# Mutating a minibinder against a putative zinc-binding protein

The target is a putative zinc-binding protein from Colwelliaceae, or possibly one domain of it, and the binder is a 63-residue miniprotein. All structures and binding effects described here are computed predictions, and none is a measurement.

Target sequence: MKNNKPLVFSCSGCSHLATMANDIALTLDSDGIAEMSCISWLMAASDEKIKAKCLGRKVILIEGCGDSCSQDCLIKAGVNIDAHFNISDLGFIARSASDGSLQENSIAMAHVYAELSRLGLSTT

Starting design: SPANYSPEERERARAEARRLLEEVERRGLEPELVEELREFVEEVPSIDAYRWVARLARAILAQ

Co-folded model of the target and the binder:
């Protein structure tokens, strides 16, 4: 049953930080920790549909850099964001998508797992 | 709400992650990442995290 899992939304950009954010969201979905919702759906859906989708569910938002489109959609719909990650806060500098590294991706993923554990949003 | 696993299942997953990180270290692969992940495995009480570390370690060893 996916109805009591958190929902996770990610960033829509093209930088390697946006790619990292998407990869983390996909990993959370693949691991059964969260249900990844389509970013194009979020951008197109009415406030009422967004609120109904998120009703009774925890919400995770993972952003790569300064693009706030996903955050803006959620806030406009009156949705609380229970865990908000900005990958650039880890000190990584935005580069082209082809410049990502195993070390950066792994550090970012570990940070997300640690914080979700602290917030009670992952399996202990 | 997080899913519940038995403490035994969690500790088995932690031990497997630890074992795989030791093998990565023994082969001289990714020494700085291994150091960080070893600390992470000991500090974060999450079976999902341990399973992720194990997958990552296996991928490194397969290269």
């Amino acid at each position: 049953m996916k109805n009591n899992k958190p929902l996770v939304f990610s960033c829509s950009g093209c930088s390697h930080l946006a790619t990292m954010a998407n990869d983390i969201a996909l990993t959370l979905d693949s691991d059964g920790i969260a249900e990844m919702s389509c970013i194009s759906w979020l951008m197109a859906a009415s406030d009422e549909k967004i609120k109904a989708k998120c009703l009774g569910r925890k919400v995770i938002l993972i952003e790569g850099c300064g693009d706030s489109c996903s955050q803006d959609c959620l806030i406009k719909a009156g949705v609380n964001i229970d865990a908000h990650f900005n990958i650039s806060d880890l000190g990584f500098i935005a580069r082209s998508a082809s410049d990502g590294s195993l070390q950066e991706n792994s550090i970012a993923m570990a940070h997300v797992y640690a914080e979700l554990s602290r917030l009670g949003l992952s399996t202990t | 709400s997080p899913a519940n696993y038995s403490p035994e299942e969690r500790e088995r997953a932690r031990a497997e992650a630890r074992r795989l990180l030791e093998e990565v270290e023994r082969r001289g692969l990714e020494p700085e990442l291994v150091e960080e992940l070893r600390e992470f495995v000991e500090e974060v009480p999450s079976i999902d995290a341990y399973r992720w570390v194990a997958r990552l370690a296996r991928a490194i060893l397969a290269q």

The starting design sits against a target helix running through L102, S106, M109, A110, Y113 and A114. The binder's second helix contributes L33 and F40, the following loop V44, and the third helix A49, W52 and I60. Binder S46, I47 and D48 hydrogen-bond to T123 in the target's tail, which binder Y5 and R10 also touch, while binder R55 forms a salt bridge with target D31. Each variant is made from the best design so far, the current lead, and compared with it.

1. With R55N, predicted engagement of the target wanes. In the lead, R55 on the binder's third helix pairs with target D31. Asparagine is shorter and uncharged, so it cannot supply that salt bridge, which may explain the loss. The variant has no reliably modelled placement on the target, and R55 stays.

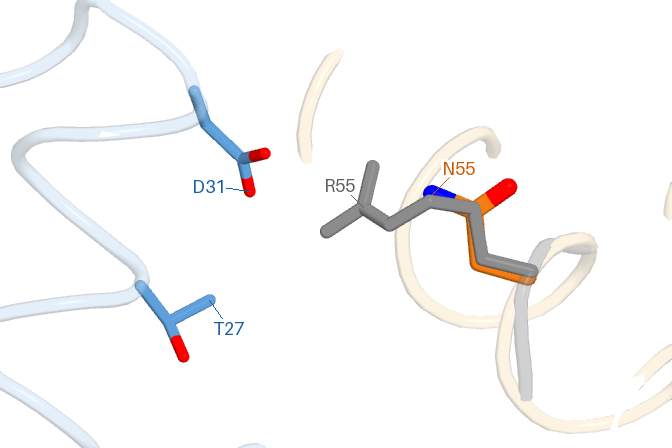
R55N overlaid on the earlier design's pose near target T27 and D31, with the old side chain gray, the new one orange and target residues blue. Here and below, any dashes link polar atoms that lie close in one sampled model; the text goes by what most predictions agree on, which may be fewer bonds.

2. The D48V variant is predicted to underperform the current lead by a wide margin. Binder D48, early in the third helix, lies against target I33, Y113 and T123 and hydrogen-bonds to both the backbone and side chain of T123. Valine's side chain makes no hydrogen bonds and, being branched near the backbone, suits helices poorly. Either could matter, but no dependable complex emerges, and the mutation is dropped.

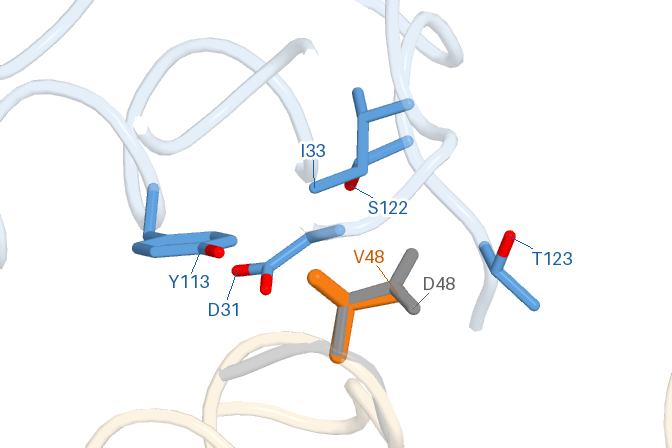
D48V overlaid on the earlier design's pose, with target D31, I33, Y113 and T123.

3. Relative to the current lead, I47S gives a much poorer predicted binder. Binder I47 rests against target T123 and shares a backbone hydrogen bond with it. Serine could in principle keep that bond, so the loss of nonpolar bulk is the likelier cause, although the variant's position on the target is uncertain. I47 is retained.

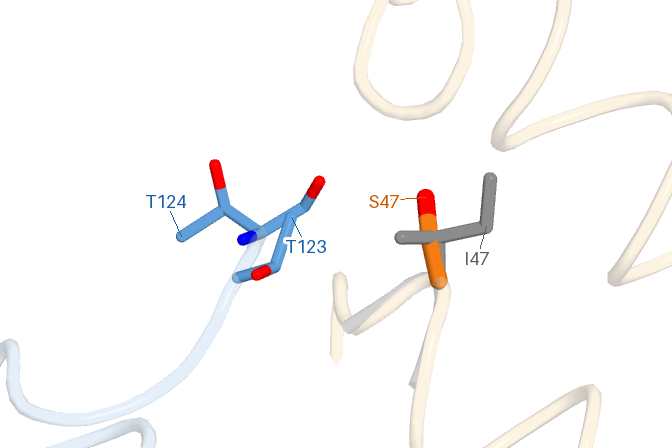
I47S overlaid on the earlier design's pose, beside target T123 and T124.

4. With V44Y, modelled engagement falls sharply. V44, in the loop between the binder's second and third helices, touches target A114. Valine against alanine suggests a close fit with little room for an aromatic ring. No trustworthy pose is available to confirm crowding, and valine remains.

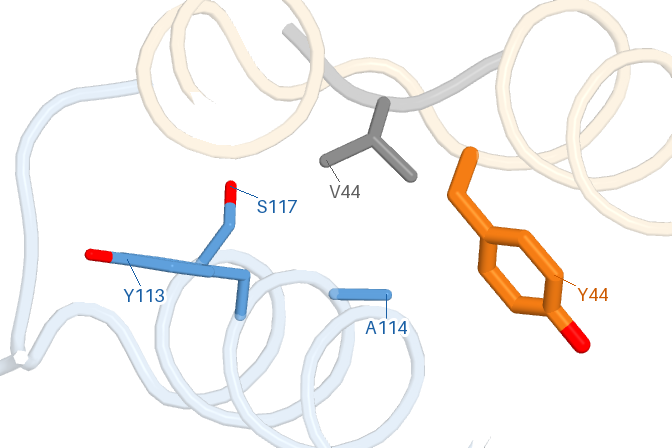
V44Y with target Y113, A114 and S117.

5. The W52E variant is expected to fall far short of the current lead. From the binder's third helix, W52 covers target S106, M109, A110 and Y113, spanning two helical turns. Glutamate replaces the broad ring with a charge facing a largely nonpolar surface, a probable reason why the variant finds no convincing placement. W52 is kept.

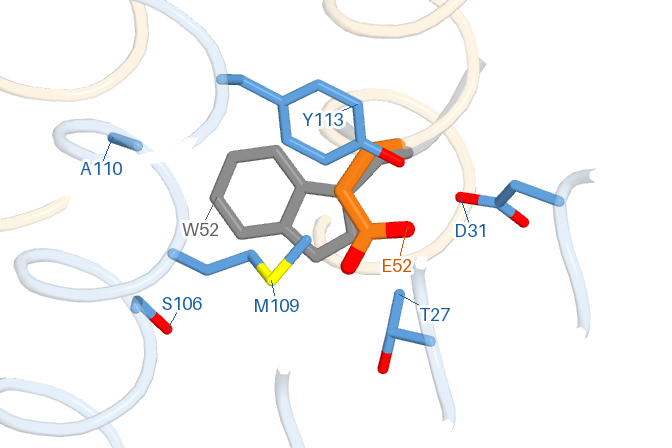
W52E overlaid on the earlier design's pose, with target S106, M109, A110 and Y113.

6. Compared with the current lead, V44L makes a poorer predicted binder. Leucine preserves the nonpolar character of the contact with target A114 but adds a carbon and branches farther out. The loss is smaller than with tyrosine, yet the binding mode is again unresolved. Even modest enlargement appears unwelcome, and V44 stays.

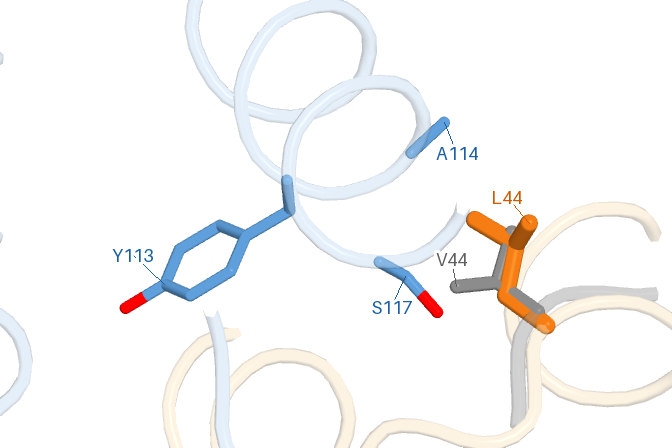
V44L overlaid on the earlier design's pose, near target Y113, A114 and S117.

7. With D48L, predicted engagement weakens greatly. Leucine, like valine, gives up aspartate's hydrogen bonds to target T123 and yields no reliable complex. Because leucine favors helices, poor helix formation cannot explain both results. More likely, neither aliphatic side chain compensates for the lost polar contacts. The lead is unchanged.

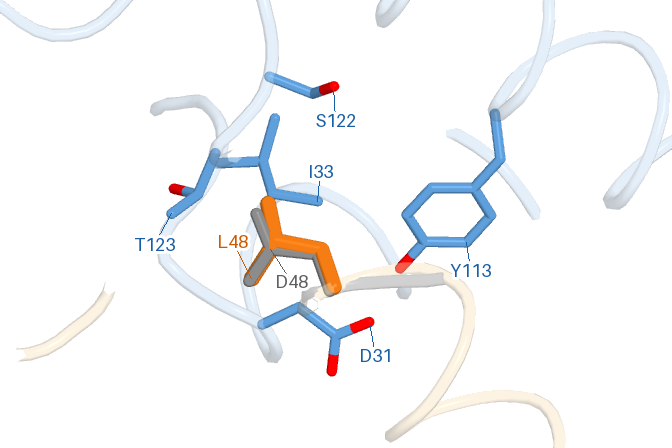
D48L overlaid on the earlier design's pose, with target D31, I33, Y113 and T123.

8. The D48Y variant is predicted to outperform the current lead. Tyrosine keeps the contacts with target I33 and Y113 and extends to target D31, while giving up T123. Binder Y5 and S46 also lose their contacts with T123, and binder E30 gains one with target L102. A flat ring with a polar tip plausibly suits this mixed surface well enough to repay the lost hydrogen bonds, as valine and leucine apparently cannot. D48Y becomes the current lead.

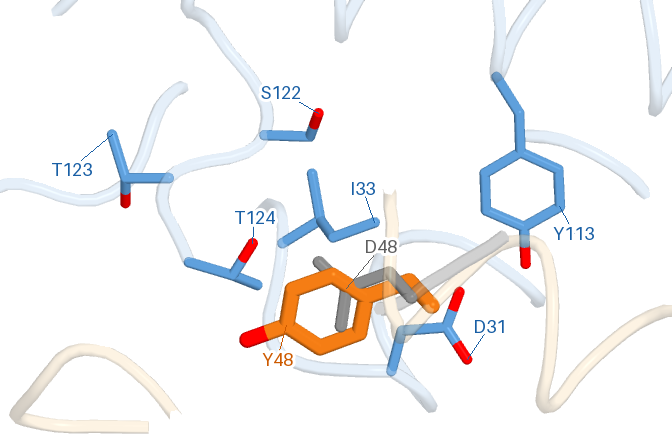
D48Y with target D31, I33, Y113 and T123.

9. Against the current lead, Y48S gives a poorer predicted binder. Serine still touches target I33 and Y113 but no longer reaches D31. Both side chains carry a hydroxyl, so the comparison suggests that tyrosine's advantage depends on its ring and reach. Y48 is retained.

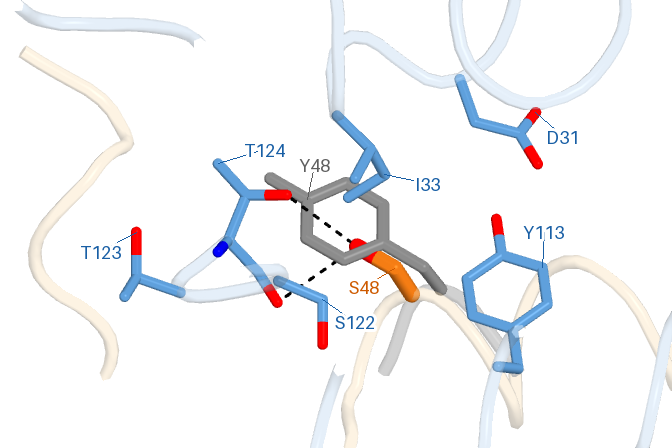
Y48S with target D31, I33, Y113 and T123.

10. With E36F, predicted engagement of the target intensifies greatly. In the lead, E36 on the binder's second helix places a charged side chain against target I107. Phenylalanine keeps that contact and adds target A110, which binder F40 and W52 also touch. The gain probably comes from covering two nonpolar residues with a ring and removing a poorly matched charge. The lead now carries D48Y + E36F.

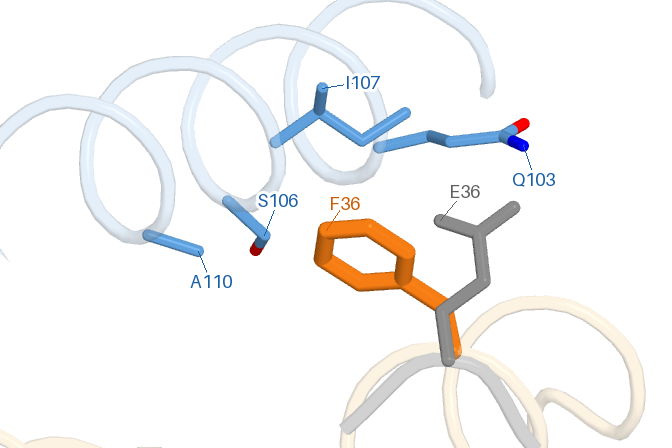
E36F with target Q103, S106, I107 and A110.

11. The reversion Y48D is computed to underperform the current lead. Aspartate recovers its hydrogen bonds to target T123, and binder Y5, S46 and I47 regain contacts there. However, position 48 loses target D31, and binder L33 loses target L102. Tyrosine is thus preferred with or without F36, and it stays. Restoring hydrogen bonds need not improve a design when packing is surrendered elsewhere.

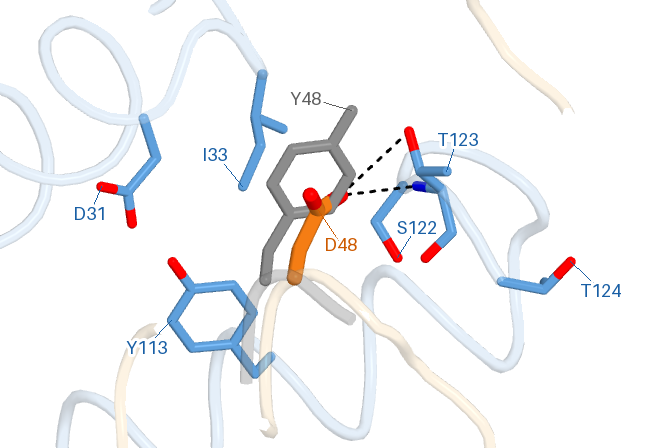
Y48D with target D31, I33, Y113 and T123.

12. Relative to the current lead, E32M yields a poorer predicted binder. Position 32, on the binder's second helix, only grazes target Q103 with either side chain, so the contacts do not explain the loss. Methionine finds no new surface to cover, and E32 is kept.

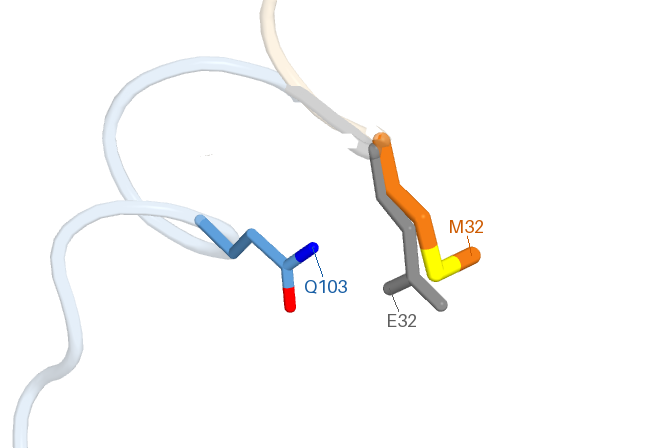
E32M beside target Q103.

13. With L33I, modelled engagement drops steeply. In the lead, L33 on the binder's second helix lies against target L102 and S106. Isoleucine keeps L102 but exchanges S106 for Q103. The two side chains are isomers, so shape is the likely issue: branching next to the backbone redirects the bulk and is less favorable in a helix. Leucine remains.

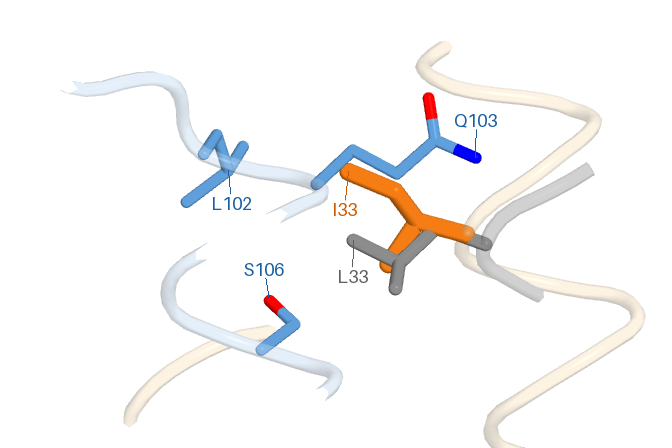
L33I with target L102, Q103 and S106.

14. The V44M variant is predicted to perform far below the current lead. Methionine is unbranched and flexible, yet it produces no credible arrangement in place of valine's contact with target A114. Flexibility apparently does not offset extra length in this binder loop, and the mutation is discarded.

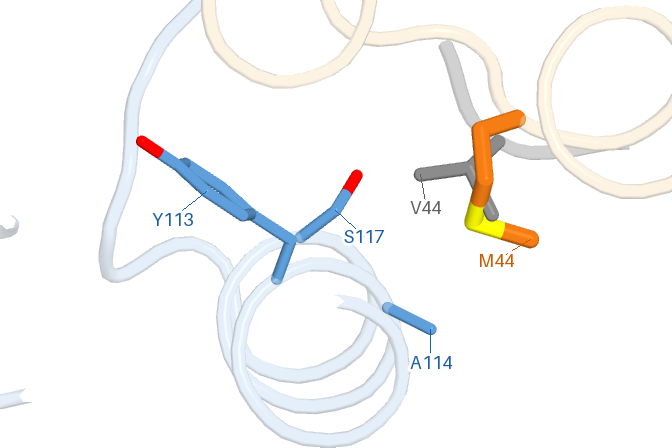
V44M with target Y113, A114 and S117.

15. Compared with the current lead, Y48K makes a much poorer predicted binder. Lysine touches only target I33, losing Y113 and D31, and forms no salt bridge with D31 despite its charge. Binder F40 gains a contact with target A114, while binder L33 loses target L102. A slender charged chain seems a poor substitute for the ring, so Y48 stays.

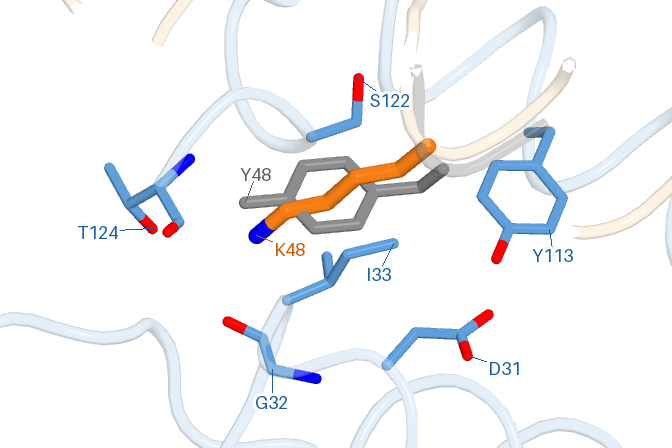
Y48K with target D31, G32, I33 and Y113.

16. With R55K, predicted engagement declines sharply. Lysine on the binder's third helix preserves the salt bridge with target D31, so the contacts alone do not account for the result. Arginine's longer reach and flat group of hydrogen-bond donors, which asparagine also cannot match, may matter beyond its charge. R55 is retained.

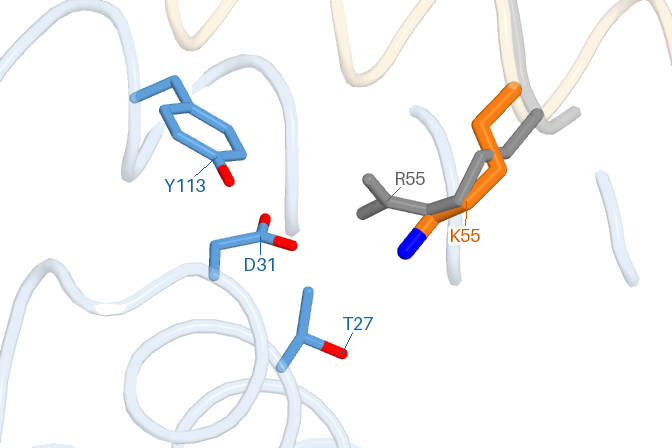
R55K with target T27, D31 and Y113.

17. The V44F variant is expected to underperform the current lead greatly. Valine's contact with target A114 gives way to a complex that cannot be modelled with confidence. Phenylalanine lacks tyrosine's hydroxyl and also fares badly, which points to bulk as the problem shared by all four replacements here. The lead keeps V44.

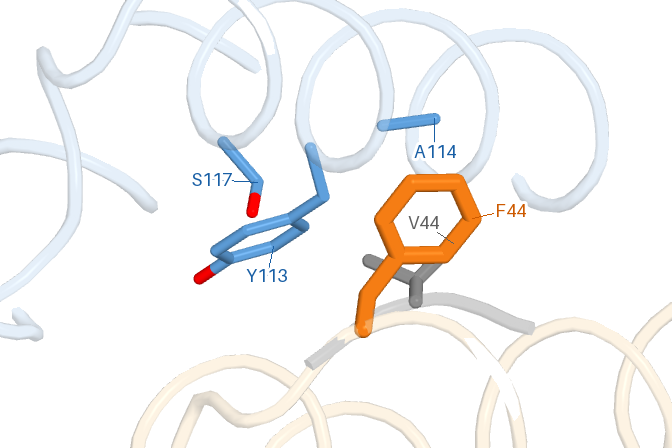
V44F with target Y113, A114 and S117.

The best design overall is D48Y + E36F. It is predicted to bind far better than the starting design, and its interface is modelled with confidence.

Final design: SPANYSPEERERARAEARRLLEEVERRGLEPELVEFLREFVEEVPSIYAYRWVARLARAILAQ

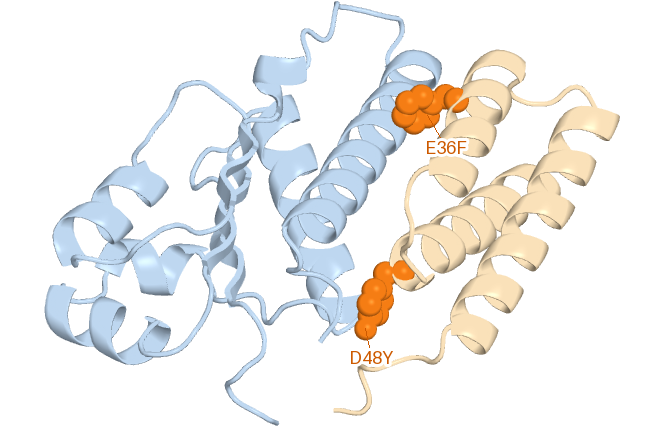
The whole final complex, with the target pale blue, the binder pale orange and the side chains that differ from the start as orange spheres.

The predictions favor a binder that covers the target helix from L102 to A114 with well-fitted nonpolar side chains. Aromatic rings occupy the center: binder F36 on target I107 and A110, and binder W52 across target S106, M109, A110 and Y113. Binder F40, A49 and E30 add contacts but are untested. At the ends, the preferred residues are leucine at binder position 33, against target L102 and S106, and compact valine at 44, against target A114.

Beside that helix, the predictions favor tyrosine at binder position 48, spanning target D31, I33 and Y113, and arginine at 55, paired with target D31. Hydrogen bonds to target T123 can be traded for this packing. The changes to avoid are larger residues at binder position 44, glutamate at 36 or 52, aliphatic residues or lysine at 48, serine at 47 and methionine at 32. Even the conservative swaps L33I and R55K carry large predicted costs, suggesting that this target selects for side-chain shape as well as chemical class.